The starting design is a nanobody that rests all three of its CDR loops on a mostly helical face of the probable GTP-binding protein EngB from Cytophaga hutchinsonii. Every structure here, and every verdict that a change strengthens, weakens or preserves binding, is computed rather than measured.

Target sequence: MKMNAKFISSYDDYQKCPEITKPEYAFIGRSNVGKSSLINSLTGVKNLAMTSSKPGKTQLINLFTIEETWILADLPGYGFAKASQSSRIKWGRMVHDYLKNRTNLTTVFLLVDSRHEPMKSDLEQITWLASNGIPFSLIFTKIDKQSLTQTNKILASWTKVLSENWEELPKMFLTSSESGKGTEELLTYIDEINKQIAN

Starting design: QVQLQESGGGLVQAGGSLRLSCAASGSTLFIKGMGWYRQAPGKEREFVAGIDSFLGTDYADSVKGRFTISRDNDTVYLQMNSLKPEDTAVYYCAAERLRMRRGPSLKTYWGQGTQVTVSS

The two are predicted to dock like this:
Amino acid sequence: MKMNAKFISSYDDYQKCPEITKPEYAFIGRSNVGKSSLINSLTGVKNLAMTSSKPGKTQLINLFTIEETWILADLPGYGFAKASQSSRIKWGRMVHDYLKNRTNLTTVFLLVDSRHEPMKSDLEQITWLASNGIPFSLIFTKIDKQSLTQTNKILASWTKVLSENWEELPKMFLTSSESGKGTEELLTYIDEINKQIAN
Amino acid sequence: QVQLQESGGGLVQAGGSLRLSCAASGSTLFIKGMGWYRQAPGKEREFVAGIDSFLGTDYADSVKGRFTISRDNDTVYLQMNSLKPEDTAVYYCAAERLRMRRGPSLKTYWGQGTQVTVSS
């Protein structure tokens, strides 16, 4: 089902983002994790978030209104293997300043590739989010690219690593942009939170 | 269960330079940041410089412009230039590790310290 989704604009600094009172959901993950494909699948709008296979391109914060009721924030990817230290510092300043200071930010969805063991860059993002008290959930992408057995192995590995330091694990969603699996569950979760905020 | 090993301390004349290193080992996942503190005789331990996993840095006012912190994986460095006798202290590496038990908390791990002596 195609949602009413409209692009607002792109920003390189949270201070330039417009003041919005609608609940806002940020999507973040490693480059090539499939974030753009998930966003397009979630909204049913082809090419809403541009899919890019060209690492190293300048990336910005992209804001969209969804159903005129909530905001989707598409944040730049991280973890390019050949990214310079200056690029990593610039990314961190842009994205972390946004996450810390965006007043209507409701929760963060951190996308991780279901085909990989927990990566250090993903665990660093989790550490940063948690230590700053920013609520987040994990979205495992590309589950259609492997067997159920392999997916369960990866989930067990994540559970093992997180349980060393977490008493209560973050919420996890299993998704495939190819099949659309998990997108209805994710939209239901967003709707439930939006209803709670409206009360 | 984070072990921190400092190196690079020593004796240097005023105006000189030293570079400290600190390697973290053991349970290094979930380290939020690493940094340096120092303690001169008869004084309290004070913050010098810190760096997080995203290369964000912070410095005490007394060392800004003279000291530079940097990081390569689980090793942090402190480049100390234009050293003054007032910089004489034991320098301690520190690492803060996240624990999520009834909310976020940080546990600080300390190295054994390395002596820096700046002669006039």

Residues are numbered sequentially along each chain, not by an antibody scheme. The binder's Phe30, in CDR1, lies in a largely hydrophobic patch around the target's Leu123 and Trp166. Phe54 in CDR2 meets a second patch around the target's Trp128, and CDR3 runs alongside target residues Asn165 to Glu167. From the framework, Asp74 forms a salt bridge with the target's Lys120.

Trial 1 makes p.Phe30Thr and p.Lys32His. Phe30 lies against the target's Leu123, Val161, Leu162, Asn165 and Trp166, and Lys32 against its Ser131. With these replacements, the predicted hold on the target loosens greatly. No reliable pose emerges, plausibly because threonine is too small and polar to cover the patch, though histidine may share the blame.

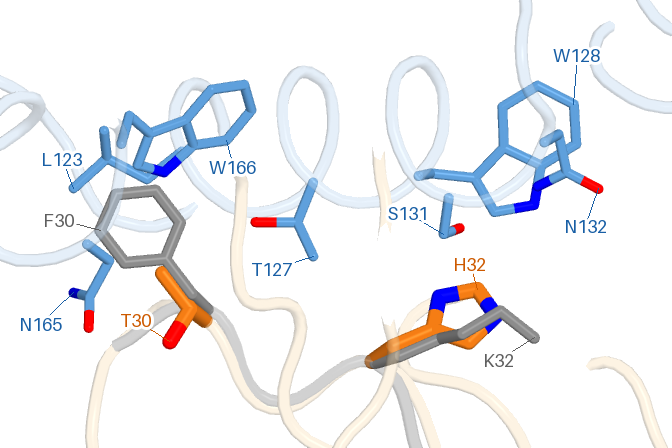
The replacements p.Phe30Thr and p.Lys32His, with old side chains gray, new ones orange, and target residues including Leu123, Ser131 and Trp166 blue. Only one of the repeated predictions is pictured each time, with dashes for its possible hydrogen bonds; the description keeps to bonds found in a majority of the models.

Trial 2 pairs p.Ser53Phe with p.Arg97Gln. Ser53 in CDR2 touches the target's Glu124, and Arg97 in CDR3 hydrogen-bonds to its Asn165. Once both are made, the binder is expected to grip more loosely than the running best. Gln97 keeps the hydrogen bond, but Phe53 finds no lasting partner, and neighbouring CDR2 residues lose the target's Gln85, Ile89 and Trp91. The binder's Arg71 gains a salt bridge to the target's Glu124 while approaching its like-charged Lys120. The bulky ring may be displacing CDR2.

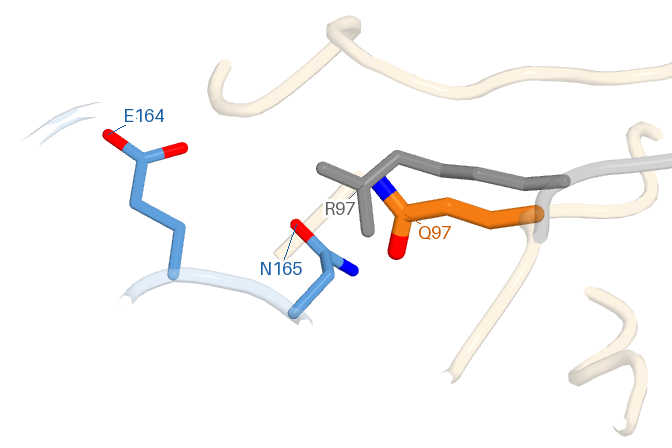
The replacement p.Arg97Gln beside the target's Glu164 and Asn165.

Trial 3 combines p.Ile31Leu in CDR1 with p.Leu98Ile and p.Pro104Met in CDR3. Leu98 rests on the target's Thr127, Ser131 and Trp166, while Ile31 grazes its Thr127 and Pro104 its Ala130 and Ser131. Carrying these, the binder is predicted to be about as strong as the running best, which stays unchanged. Leu31 remains marginal, Ile98 gives up the target's Ser131, and Met104 takes it up, so small losses and gains may cancel.

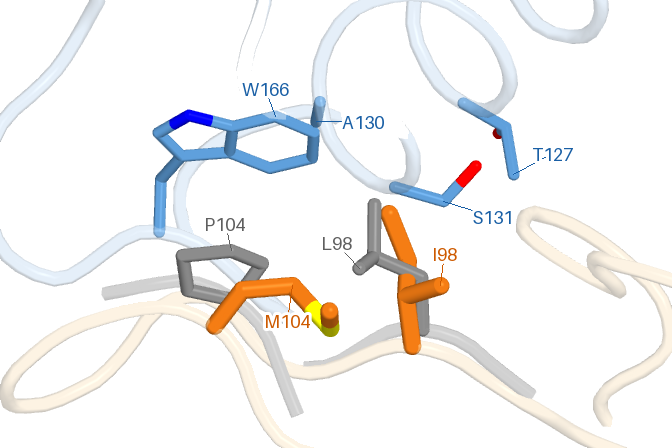
The replacements p.Leu98Ile and p.Pro104Met with the target's Thr127, Ala130, Ser131 and Trp166.

Trial 4 makes p.Phe30Leu and p.Leu98Ile, altering the ring in the hydrophobic patch and a leucine that shares the target's Trp166 with it. With this pair, the modelled hold loosens sharply, and no dependable pose is found. Since Ile98 is tolerated in trial 3, suspicion falls on position 30, where leucine is hydrophobic but lacks a broad aromatic face.

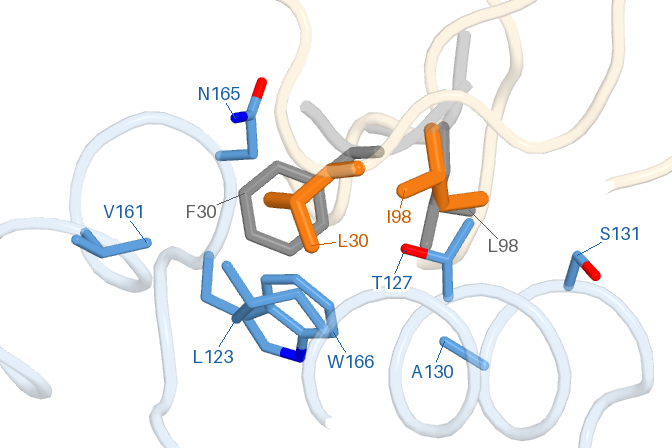
The replacements p.Phe30Leu and p.Leu98Ile among target residues including Leu123, Thr127 and Trp166.

Trial 5 brings p.Leu55Phe, p.Arg97Gln and p.Arg102Gly. Leu55 in CDR2 touches the target's Gln85 and Ile89, Arg97 bonds to its Asn165, and Arg102 in CDR3 brushes its Glu167. Once these are made, the binder is expected to grip more tightly, and it becomes the running best. Phe55 keeps leucine's contacts and adds the target's Arg88, while the binder's Arg101 settles against the target's Glu167. Gln97 and Gly102 make only glancing contact. The larger ring may cover the helix better, and glycine may let CDR3 relax, but their effects cannot be separated.

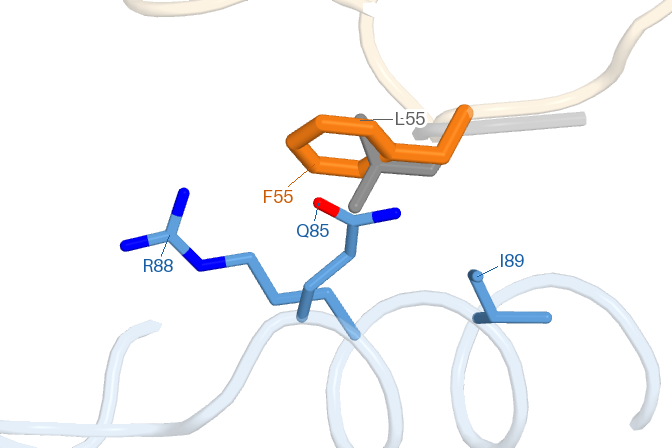
The replacement p.Leu55Phe with the target's Gln85, Arg88 and Ile89.

Trial 6 makes p.Ser53Thr and p.Pro104Ile. Ser53 meets the target's Glu124, and Pro104 skims its Ala130 and Ser131. Carrying both, the design is a weaker predicted binder than the running best. Thr53 keeps its contact and Ile104 stays peripheral, while Arg101 and Gly102 of the binder gain hydrogen bonds to the target's Glu164 and Glu167, respectively. The contacts do not explain the decline.

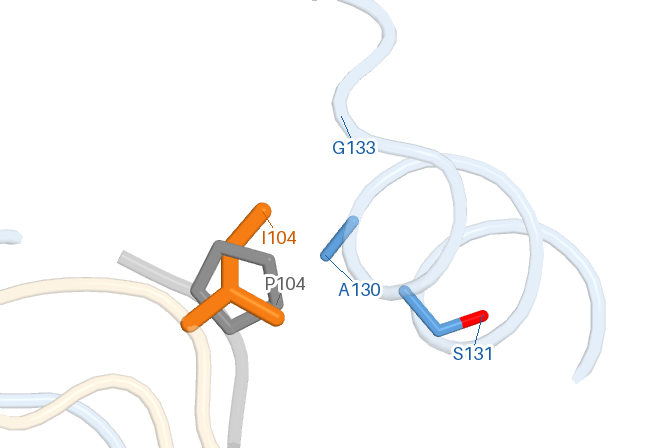
The replacement p.Pro104Ile near the target's Ala130, Ser131 and Gly133.

Trial 7 introduces p.Phe30Met and p.Lys32Thr, where the old residues cover the hydrophobic patch and the target's Ser131. With them, the computed hold loosens. Met30 reaches the target's Thr127, Leu162 and Asn165 but loses its Leu123, Val161 and Trp166, and Thr32 hardly engages. A hydrogen bond to the target's Asn165 passes from the binder's Leu98 backbone to its Arg99. Flexible methionine seems only a partial substitute for the ring.

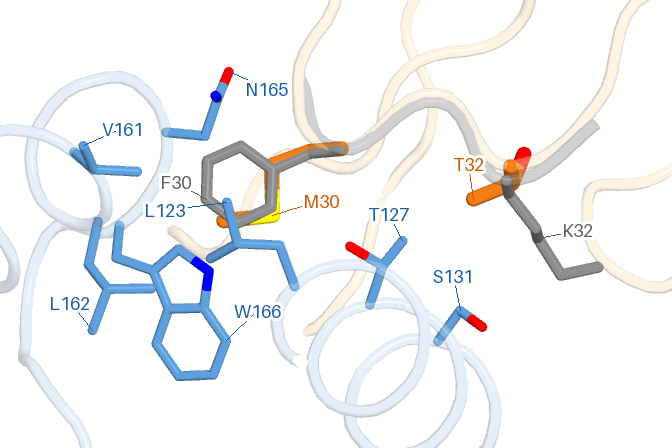
The replacements p.Phe30Met and p.Lys32Thr with target residues including Leu123, Ser131, Leu162 and Trp166.

Trial 8 makes p.Gln97Lys and p.Leu98Val. Gln97 grazes the target's Asn165, while Leu98 bonds to that residue through its backbone and lies on the target's Thr127 and Ser131. Once both are made, the binder is expected to grip more loosely than the running best. Lys97 stays marginal, Val98 retains only the target's Thr127, and the binder's Phe30 loses the target's Trp166. Valine is perhaps too short to support the packing here.

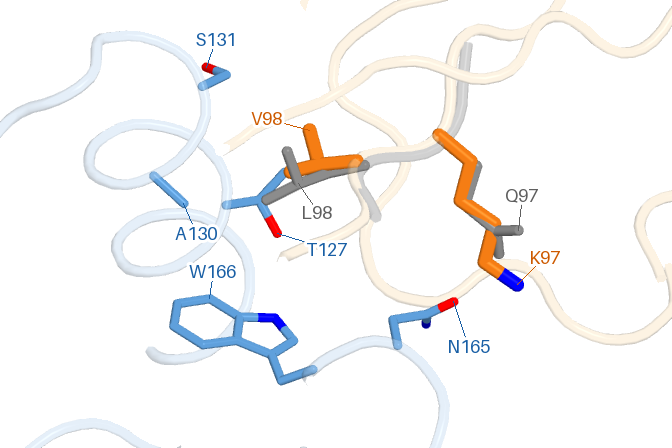
The replacements p.Leu98Val and p.Gln97Lys with target residues including Thr127, Ser131 and Asn165.

Trial 9 combines p.Phe30Asn, p.Phe54Tyr and p.Arg99Ser. Phe30 fills its patch, Phe54 contacts the target's Trp91, His96, Glu124, Gln125 and Trp128, and Arg99 in CDR3 leans on the target's Asn165. Carrying these, the binder is predicted to be far weaker than the running best. It cannot be placed with confidence. Polar asparagine in the hydrophobic patch could suffice to explain this, so little is learned about the tyrosine or serine.

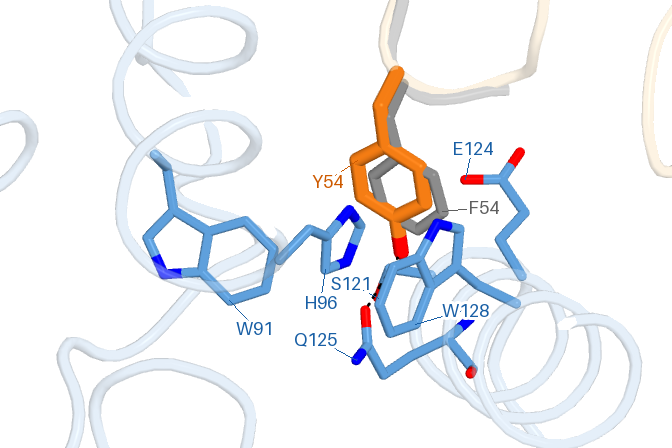
The replacement p.Phe54Tyr among target residues including Trp91, His96 and Trp128.

Trial 10 makes p.Gly33Thr in CDR1 and p.Gly56Ser in CDR2. Neither glycine has a persistent contact with the target. With these replacements, the predicted hold tightens, and both pass into the running best. The new residues make no lasting contact either. They may help by limiting the flexibility that glycine gives a loop, although the contacts offer no evidence for this.

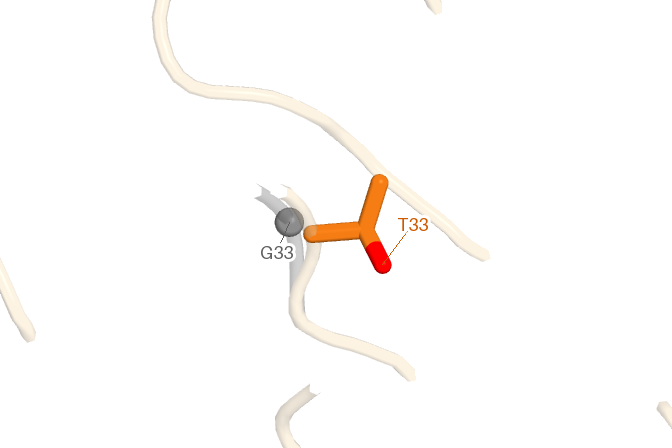
The replacement p.Gly33Thr, with no target residue near enough to be drawn.

Trial 11 changes CDR3 by p.Arg99Gly, p.Met100Arg and p.Arg101Leu. Met100 lies on the target's Ala130 and Trp166 and pairs backbone to backbone with its Asn165 and Glu167. Arg99 brushes that same asparagine, and Arg101 bonds to its backbone. Once these are made, the modelled grip is far looser than that of the running best. Arg100 trades all of methionine's contacts for a hydrogen bond to the backbone of the target's Glu164, and Gly99 and Leu101 scarcely touch. The lost packing and backbone pairing probably outweigh new contacts elsewhere with the target's Ala130 and Ser131.

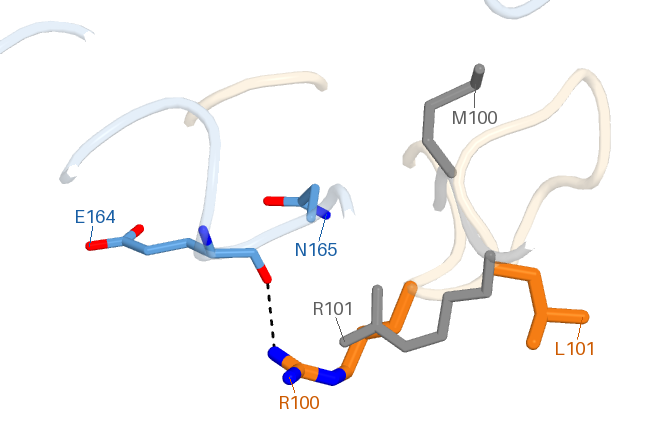
The replacements p.Met100Arg and p.Arg101Leu near the target's Glu164 and Asn165, with the old binder laid onto the new pose.

Trial 12 pairs p.Phe30Tyr with p.Met100Phe, at positions that both press on the target's Trp166 and its surroundings. Carrying them, the design is a much weaker predicted binder than the running best, and has no trustworthy pose. Burying a hydroxyl may be costly, or a rigid ring may not fit where methionine bends.

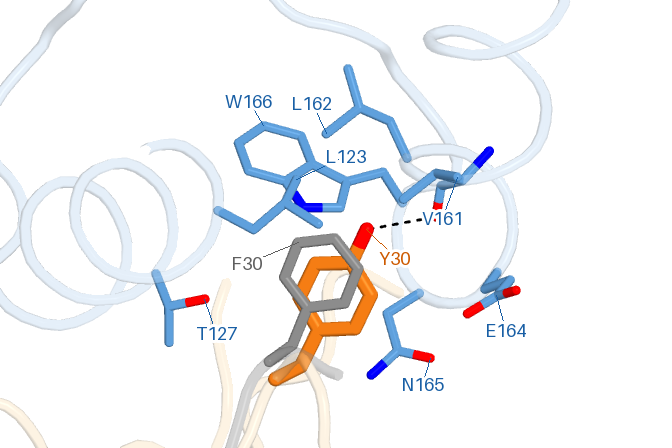
The replacement p.Phe30Tyr with target residues including Leu123, Val161, Leu162 and Trp166.

Trial 13 makes p.Lys32Arg, p.Phe55His and p.Arg101Pro. Lys32 touches the target's Ser131, Phe55 its Gln85, Arg88 and Ile89, and Arg101 the backbone of its Asn165. With these, the computed hold loosens greatly, leaving no settled pose. Proline might distort the backbone pairing next to it, and histidine is more polar than the ring it replaces, but no single cause is isolated.

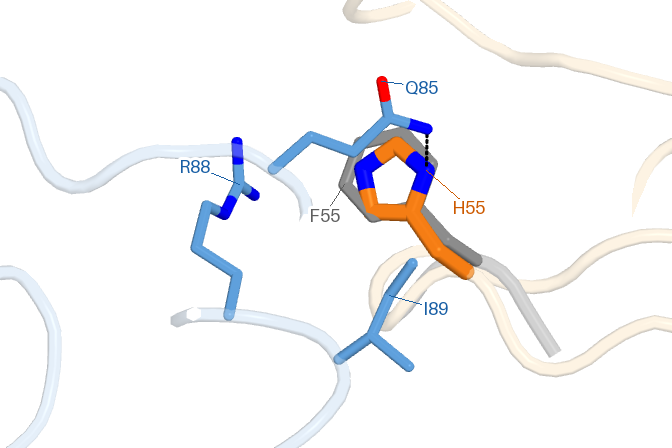
The replacement p.Phe55His with the target's Gln85, Arg88 and Ile89.

Trial 14 introduces p.Leu29Val and p.Gly102Tyr. Leu29 in CDR1 rests on the target's Leu123, and Gly102 skims its Glu167. Once both are made, the binder is expected to grip more loosely than the running best. Val29 only grazes the target's Leu123 and Val161, and Tyr102 has no stable partner, although the binder's Arg101 gains a salt bridge to the target's Glu167. Valine's shorter reach or the loss of glycine's flexibility could be responsible.

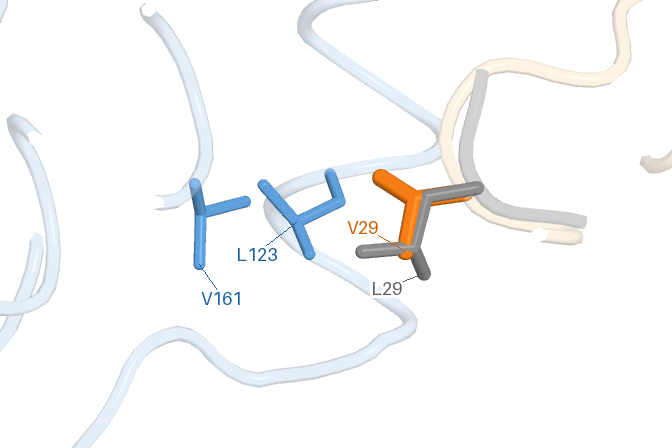
The replacement p.Leu29Val beside the target's Leu123 and Val161.

Trial 15 makes p.Leu29Asn and p.Ser53Ala, whose old residues touch the target's Leu123 and Glu124, respectively. Carrying both, the binder is predicted to be stronger, and becomes the running best. Both contacts persist, and the binder's Arg99 closes in on the target's Asn165. Asparagine may suit a partly exposed site, and alanine needs no hydrogen-bond partner, but such similar contacts leave the reason uncertain.

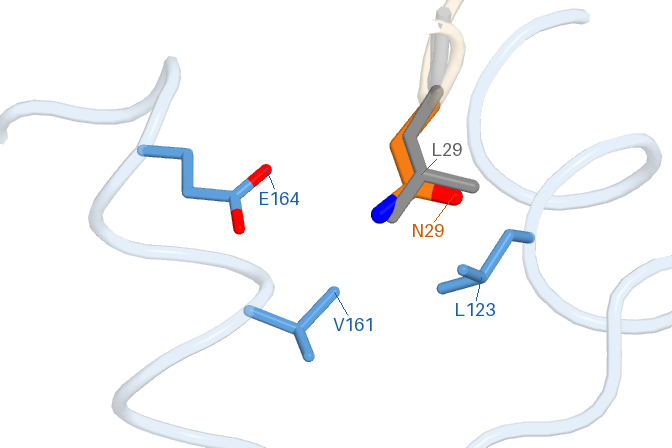
The replacement p.Leu29Asn beside the target's Leu123, Val161 and Glu164.

Trial 16 pairs p.Arg99Pro with p.Arg101Gln. The arginines lie against the target's Asn165 and Glu167, respectively. With these replacements, the predicted hold loosens sharply. Both new residues touch only lightly, and Met100 between them loses its packing on the target's Ala130 and Trp166 and its backbone bond to the target's Glu167. Proline may bend the loop out of register.

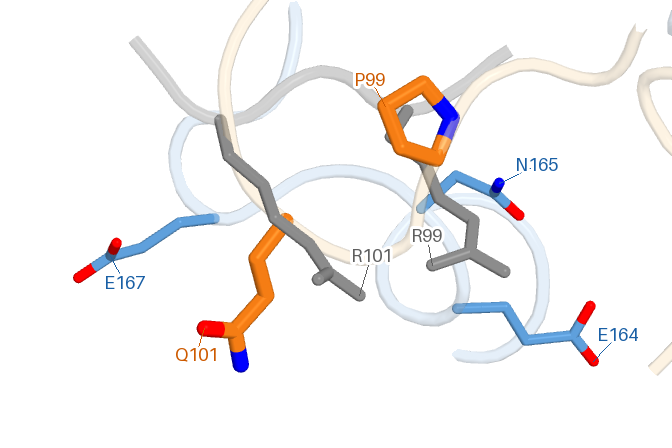
The replacements p.Arg101Gln and p.Arg99Pro with the target's Glu164, Asn165 and Glu167.

The best design overall is that of trial 15, carrying p.Leu29Asn, p.Gly33Thr, p.Ser53Ala, p.Leu55Phe, p.Gly56Ser, p.Arg97Gln and p.Arg102Gly. Its interface is confidently modelled, and its predicted binding is far better than that of the starting design.

Final design: QVQLQESGGGLVQAGGSLRLSCAASGSTNFIKTMGWYRQAPGKEREFVAGIDAFFSTDYADSVKGRFTISRDNDTVYLQMNSLKPEDTAVYYCAAEQLRMRGGPSLKTYWGQGTQVTVSS

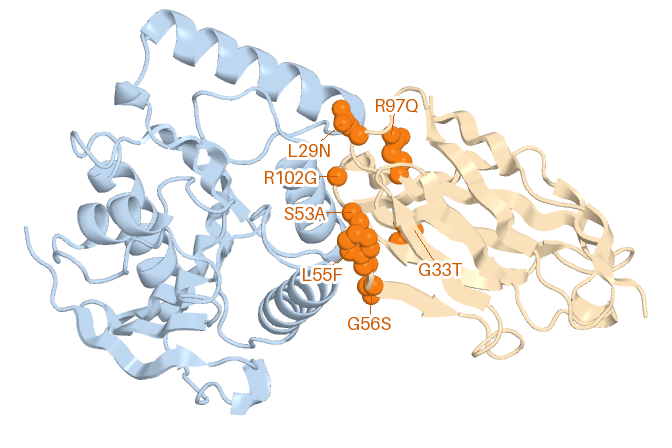
The whole final complex, with the target pale blue, the binder pale orange, and side chains that differ from the start as orange spheres.

The predictions favor a binder anchored by Phe30 in the patch around the target's Leu123 and Trp166, Phe54 against its His96 and Trp128, and Met100 on its Ala130 and Trp166, with the CDR3 backbone paired to the target's Asn165 and Glu167. The case for Phe54, like that for the salt bridge from the binder's Asp74, rests on modelled contacts. Around these anchors, the favored binder has phenylalanine at 55, a small residue at 53, leucine or perhaps isoleucine at 98, and lysine retained at 32. Asparagine at 29, threonine at 33, serine at 56, glutamine at 97 and glycine at 102 all accompany predicted gains.

The predictions count against every substitute tried for the binder's Phe30, larger residues at 53, valine at 29 or 98, arginine or phenylalanine at 100, and proline on either side of Met100. Because the replacements always come in groups, each of these preferences remains an inference.